# Nanobody design against a bacterial YcfA-like protein

The target was a YcfA-like protein from bacteria, possibly a single domain of it, and the binder was a nanobody.

Target sequence: MSKWGKLITRICNLSKDLRFDELRKVLESCGYEMNAPRSGSSHYTFRKQGCAPITIPKHEPIKKVYVEMVRQIVESEAENDEDAE

Starting nanobody: EVQLVESGGRLVRTGGSLRLSCAASGSISDIYETGWFRQAPGKEREVVALIFTKPGYEWHADFVKGRFTISRDNAKNTVYLQMNSLKPEDTAVYYCAAETDHGDGYYWGQGTQVTVSS

Folding the sequences together gives this model.
Amino acid sequence: MSKWGKLITRICNLSKDLRFDELRKVLESCGYEMNAPRSGSSHYTFRKQGCAPITIPKHEPIKKVYVEMVRQIVESEAENDEDAE
Amino acid sequence: EVQLVESGGRLVRTGGSLRLSCAASGSISDIYETGWFRQAPGKEREVVALIFTKPGYEWHADFVKGRFTISRDNAKNTVYLQMNSLKPEDTAVYYCAAETDHGDGYYWGQGTQVTVSS
Repeated sequence: MSKWGKLITRICNLSKDLRFDELRKVLESCGYEMNAPRSGSSHYTFRKQGCAPITIPKHEPIKKVYVEMVRQIVESEAENDEDAE
Repeated sequence: EVQLVESGGRLVRTGGSLRLSCAASGSISDIYETGWFRQAPGKEREVVALIFTKPGYEWHADFVKGRFTISRDNAKNTVYLQMNSLKPEDTAVYYCAAETDHGDGYYWGQGTQVTVSS
């Protein structure tokens, strides 16, 4: 299994050792762009045209709730591939 | 300092509906995120739904499958969880939680018991 495949598997399994940059890479691979937080905030917003934004604090260890949010996106992207033209 | 008080938990039959309320007080202008979590006996606390303010955005866990809806009334500083098509596995203590812009962790309410009978 590739390093990428292992990362996706860890996200889908809600691993507790995931780092912020690992979630960032997966979100960016799904077409999201990261915006820097406002001054004094630890929260980074990821945006994609036509999709709801996703906001994740850069505070490790990453809470499981944010891994669940990313998992939902990963699983949604896999389901949508079969309708591509 | 943020204080959260949940209300609305009670016994309902399978297929029933229930609305939970979470009233926030204290330093509420800093609240960035409010959400509902639940914990069944012998299980870990799990996220049910979240609502964000900057940007405005809601998120729901897959296991609610469009059955639960989070919402907010800014005038009352209150967040709601509308629960429909309730199942026995939804039986849990439901907790309200809030986080500020500084990411210092969640402030938690005391919890409200929801029991779904068959």

The site combined a helical face (Val65, Tyr66, Glu68, Met69, Arg71, Gln72, Glu75), strand residues (His43, Thr45, Ile54, Thr55, Pro57) and loop residues (Arg38, Ala52, Pro53, Lys63). The nanobody met it with its three variable loops, CDR1 to CDR3, and part of its framework. Numbering is sequential along each chain and follows no antibody scheme.

In each trial, a script made one or more swaps in the incumbent, the best design so far. All structures and binding effects here were computed, and none was measured.

## CDR2 and CDR3 around the strands

Trial 1. Once Pro55Thr + Asp104Pro was introduced, the binder was predicted to be neither tighter nor weaker, so the starting design stayed. In CDR2, Pro55 had rested against target Thr45, Arg47 and Pro53. Threonine kept only Pro53 but hydrogen-bonded to its backbone. In CDR3, Pro104 reached target His59 and made a backbone hydrogen bond to Lys63, where aspartate had no steady partner. Losses elsewhere, including the salt bridge from binder Glu44 to target Lys64, may have offset these gains.

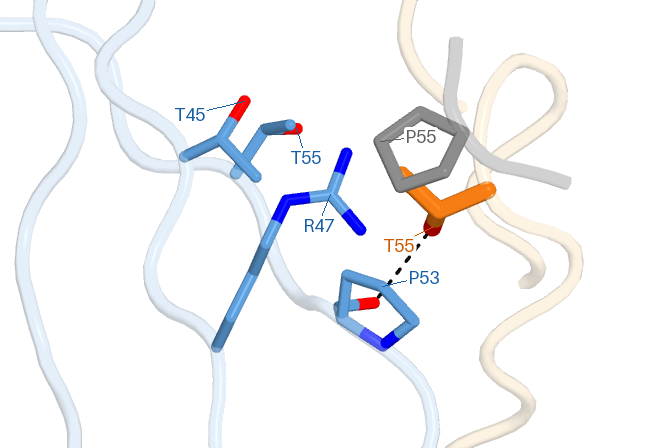
Pro55Thr beside target Thr45, Arg47, Pro53 and Thr55, with the old side chain gray, the new one orange and target residues blue. Each close-up shows one of several predicted models, with close polar atoms joined by dashes; a bond that most other predictions lack is treated as absent in the text.

Trial 2. Asp101Tyr sharply weakened predicted affinity and was dropped. The backbone of Asp101, in CDR3, had hydrogen-bonded to target His43. The variant could not be placed reliably on the target, so no new contacts explained the loss.

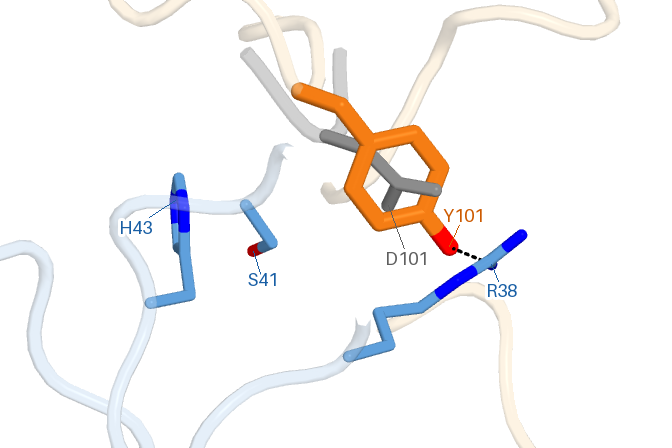
Asp101Tyr with target Arg38, Ser41 and His43.

Trial 3. The binder bearing Lys54Gly + Pro55Asp + Asp101Tyr was predicted to stick far worse than the incumbent. In CDR2, Lys54 had only grazed target Thr45 and Thr55, while Pro55 had offered a rigid, nonpolar ring. The variant's binding position was uncertain. Since Asp101Tyr alone had caused a large drop, the CDR2 swaps could not be judged.

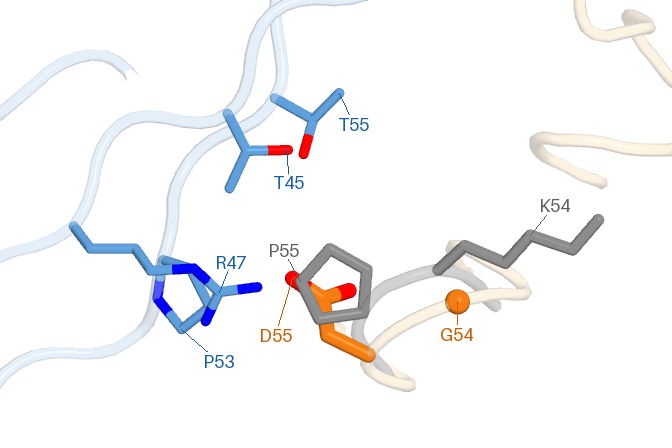
Pro55Asp + Lys54Gly with target Thr45, Arg47, Pro53 and Thr55.

## CDR1 and CDR2 between strand and helix

Trial 4. Tyr57Val + Trp59Gln amounted to a large downgrade in modelled binding, with no dependable bound structure. In CDR2, Tyr57 had covered target Pro53, Ile54 and Met69, while Trp59 lay along Glu68, Met69 and Gln72 of the helix and hydrogen-bonded to Gln72. Smaller side chains probably could not replace those broad aromatic surfaces, though neither swap was tested alone.

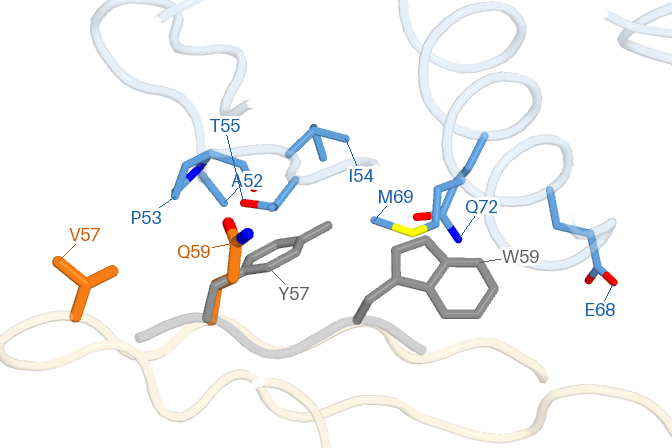
Trp59Gln + Tyr57Val laid onto the earlier design's pose, near target Pro53, Ile54, Glu68, Met69 and Gln72.

Trial 5. Once Tyr32Phe + Phe52Gln + Asp104Pro was introduced, the nanobody became a tighter predicted binder and the new incumbent. In CDR1, Phe32 kept the tyrosine's contacts with target His43 and Thr55 and added Pro57. In CDR2, Gln52 gave up the phenylalanine's contact with target Met69 but stayed against Thr55 and hydrogen-bonded to its backbone, a natural role for an amide beside a strand. Binder Pro104 again made a backbone hydrogen bond to target Lys63.

Elsewhere, binder Trp59 reached target Val65 and binder Asp62 formed a salt bridge with Arg71, while the Glu44 salt bridge and some CDR2 packing were lost. No single swap could be credited.

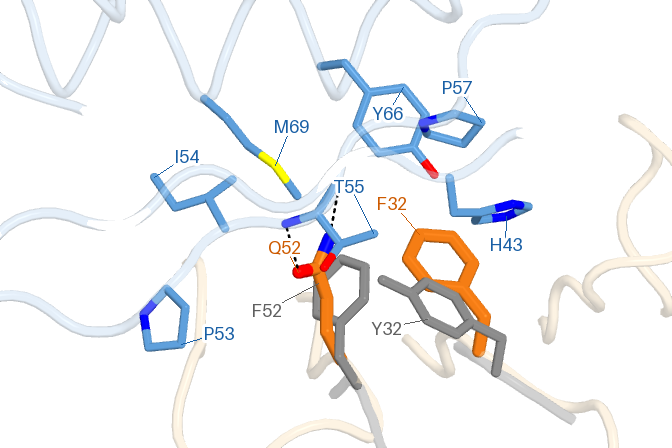
Tyr32Phe + Phe52Gln with target His43, Thr55, Pro57, Tyr66 and Met69.

Trial 6. Asp30Ser left predicted affinity about as it was and was not kept. Neither side chain at this CDR1 position held a lasting contact with the target, which probably explained why the charge mattered little.

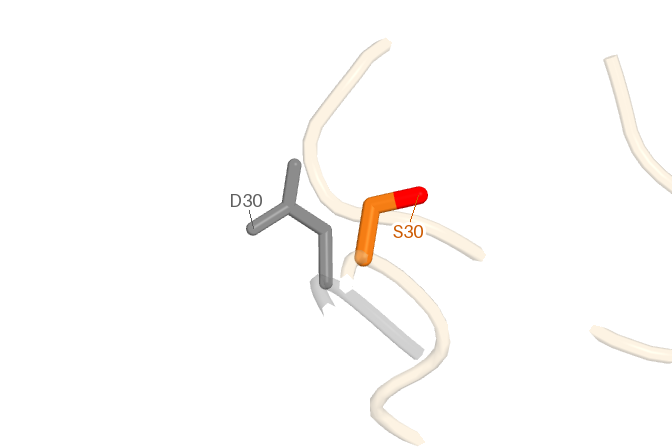
Asp30Ser, with no target residue near enough to draw.

Trial 7. The binder bearing Glu33Ala + Gln52Thr + Trp59Val was expected to stick far worse than the incumbent, and it had no well-defined placement. The swaps removed side chains that had hydrogen-bonded to target Tyr66, the Thr55 backbone and Gln72, respectively. Losing the tryptophan's coverage of the helix was a plausible cause, as in trial 4, but was not isolated.

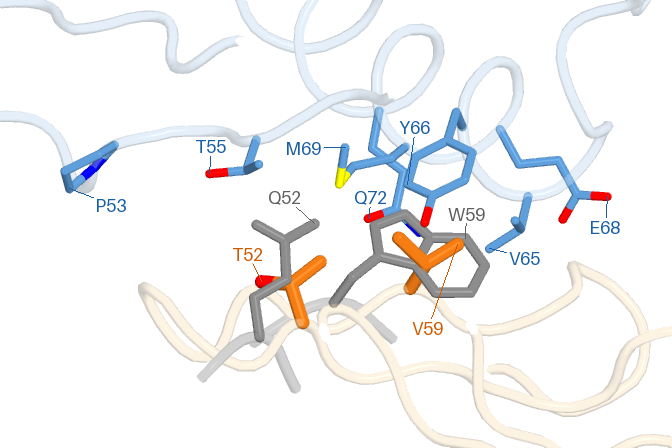
Trp59Val + Gln52Thr with target Thr55, Val65, Glu68, Met69 and Gln72.

## The surface around target His43 and Tyr66

Trial 8. Glu33Ala + Asp101Tyr was an upgrade to predicted binding, and both swaps were carried forward. In CDR1, Glu33 had touched and hydrogen-bonded to target Tyr66, whereas alanine had no steady contact. In CDR3, Tyr101 settled against target His43, which aspartate had by then only brushed. Binder Glu99 also gained packing against target Lys63.

The same tyrosine had been very costly in trial 2, so its effect appeared to depend on its surroundings. Removing Glu33, the swaps from trial 5, or both may have let the ring fit.

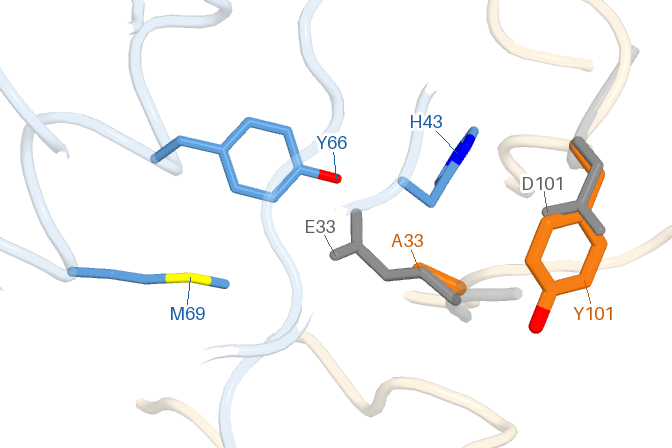
Asp101Tyr + Glu33Ala with target His43, Tyr66 and Met69.

Trial 9. Once Phe32Leu was introduced, the nanobody became a weaker predicted binder. Leucine still met target His43, Thr55 and Pro57 but no longer reached Tyr66, and binder Pro104 lost contact with target His59. The aromatic ring seemed better able to span the gap from strands to helix.

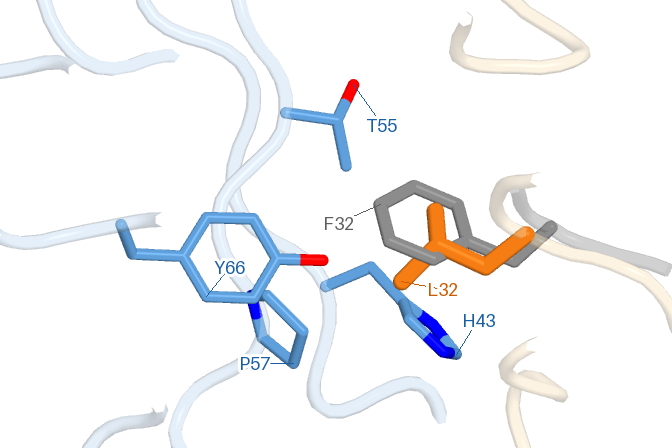
Phe32Leu with target His43, Thr55, Pro57 and Tyr66.

Trial 10. Phe32Val + Thr100Ser greatly weakened computed affinity. Of the phenylalanine's contacts, valine retained only a faint touch on target His43. In CDR3, Ser100 lost the threonine's marginal contact with that histidine. The result fitted a need for size at binder position 32, although the serine may have contributed.

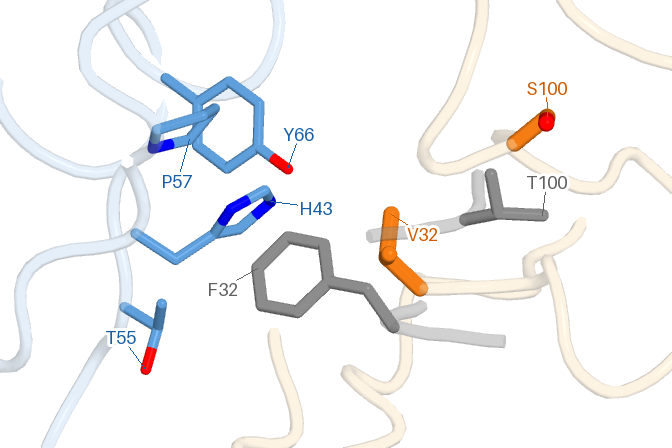
Phe32Val + Thr100Ser with target His43, Thr55, Pro57 and Tyr66.

Trial 11. The binder bearing Glu99Trp was predicted to stick far worse than the incumbent and could not be positioned with confidence. Glu99, in CDR3, had lain against target Lys63 and hydrogen-bonded to Tyr66. An acidic group suits a lysine and a hydroxyl as neighbours, and the bulky, uncharged tryptophan probably lost that match.

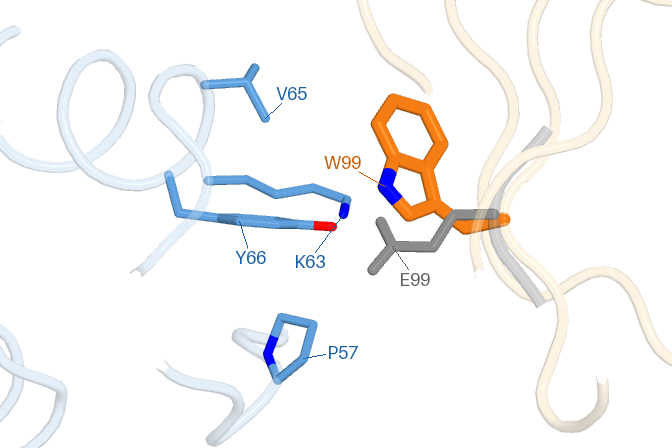
Glu99Trp laid onto the earlier design's pose, near target Pro57, Lys63, Val65 and Tyr66.

## CDR2 and CDR3 beside the target's loops

Trial 12. Lys54Arg was a neutral swap for modelled binding, and the incumbent stood. Both side chains at this CDR2 position were positively charged, and both merely skimmed target Thr55.

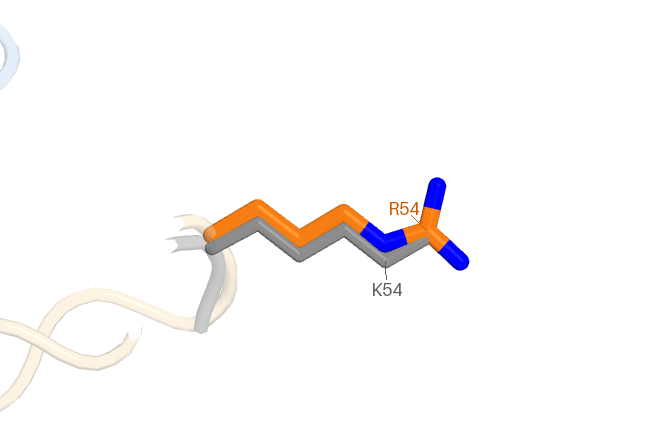
Lys54Arg, with no target residue close enough to be shown.

Trial 13. Once Gly103Ser was introduced, predicted binding became neither tighter nor weaker, so glycine stayed in CDR3. Its slight contact with target His59 disappeared, as did that of binder Pro104, while binder Glu99 gained packing against Tyr66. Target His59 therefore seemed a dispensable partner.

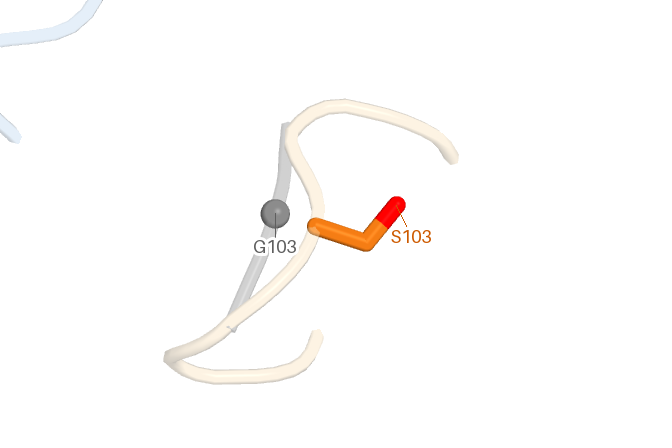
Gly103Ser, with no target residue within drawing range.

Trial 14. Tyr57Thr + Glu99Leu severely weakened predicted affinity and left no trustworthy model of the complex. Binder Tyr57 had covered target Ile54 and Met69, and binder Glu99 had engaged Lys63 and Tyr66. Both positions had been changed in earlier large losses, so either swap could have been responsible.

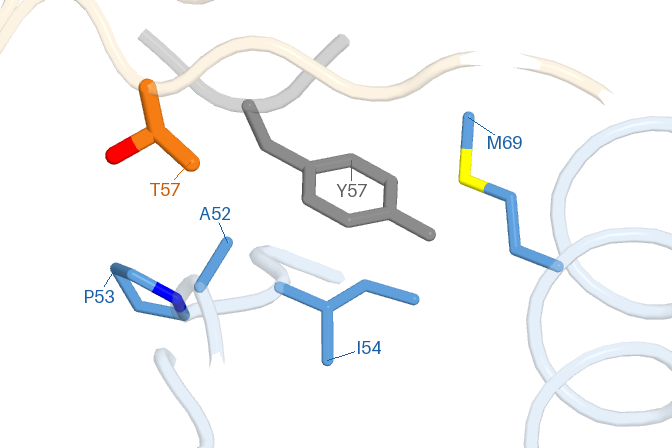
Tyr57Thr with target Ala52, Pro53, Ile54 and Met69.

Trial 15. The binder bearing Pro55Thr was predicted to stick better than the incumbent and replaced it. Threonine preserved the proline's contact with target Pro53 and added a hydrogen bond to its backbone, which proline cannot donate. In trial 1, the same swap had come with Asp104Pro and cost contacts with target Thr45 and Arg47. Those were already gone here, which may have made the bond a net gain.

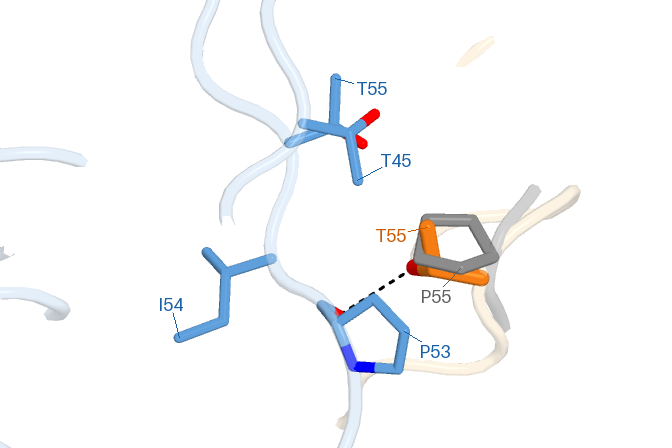
Pro55Thr with target Thr45, Pro53, Ile54 and Thr55.

## Contacts with target His43, Lys63 and Val65

Trial 16. Tyr101Gln was a downgrade to predicted binding. Glutamine lay against target His43 just as tyrosine had, so the contacts did not explain the difference. A flat aromatic ring may simply have suited the histidine better than a flexible amide.

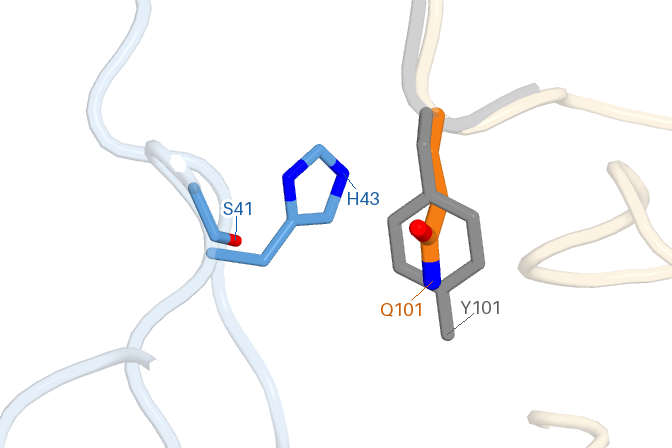
Tyr101Gln with target Ser41 and His43.

Trial 17. Once Leu50Phe + Tyr106Pro was introduced, the nanobody became a far weaker predicted binder. In CDR2, Leu50 had touched target Val65 and Met69, but phenylalanine kept only Met69. In CDR3, Pro106 scarcely reached target Lys63, where tyrosine had rested, and binder Glu99 and Pro104 also lost their hold on that lysine. A new contact between binder Tyr57 and target Ala52 did not compensate. Proline may have distorted CDR3, though the swaps were not separated.

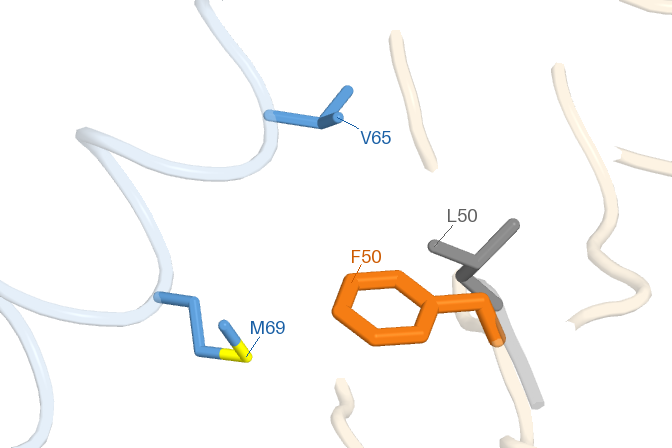
Leu50Phe with target Val65 and Met69.

## The whole interface

The best design came from trial 15 and carried Tyr32Phe + Glu33Ala + Phe52Gln + Pro55Thr + Asp101Tyr + Asp104Pro. It was predicted to bind far better than the starting nanobody, and its interface was modelled with confidence.

Final nanobody: EVQLVESGGRLVRTGGSLRLSCAASGSISDIFATGWFRQAPGKEREVVALIQTKTGYEWHADFVKGRFTISRDNAKNTVYLQMNSLKPEDTAVYYCAAETYHGPGYYWGQGTQVTVSS

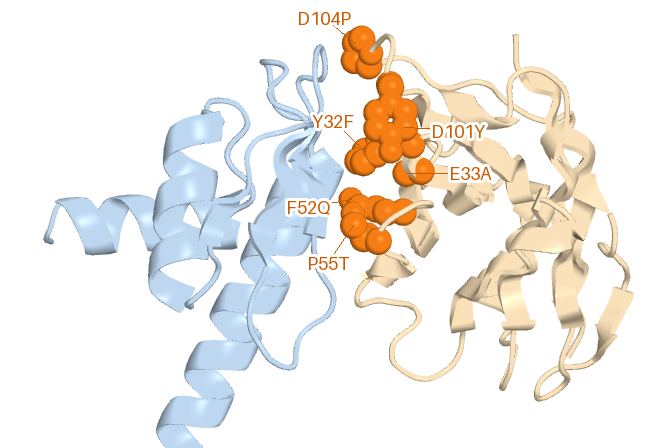
The whole final complex, with the target pale blue, the binder pale orange and side chains that differ from the start as orange spheres.

The predictions favored aromatic coverage of both strands and helix. The clearest cases were binder Phe32, spanning target His43, Thr55, Pro57 and Tyr66, and binder Tyr101 against His43, the latter favored only alongside Ala33 and the trial 5 swaps. Binder Leu50, Tyr57 and Trp59 supplied nonpolar surface around target Met69, although the case for keeping them rested on combined swaps.

Around this core, the favored design used polar groups. Binder Gln52 and Thr55 hydrogen-bonded to the target backbone, and framework His60 and Asp62 to target Gln72, with Asp62 also pairing with Arg71. In CDR3, acidic Glu99 bonded to target Tyr66 and joined the Pro104 backbone and the Tyr106 ring around target Lys63.

Binder positions 30, 54 and 103 tolerated the single swaps tried without benefit. The predictions argued against shrinking Phe32, trading Tyr101 for glutamine, stripping the rings from positions 57 and 59, putting a hydrophobic residue at 99, or combining phenylalanine at 50 with proline at 106.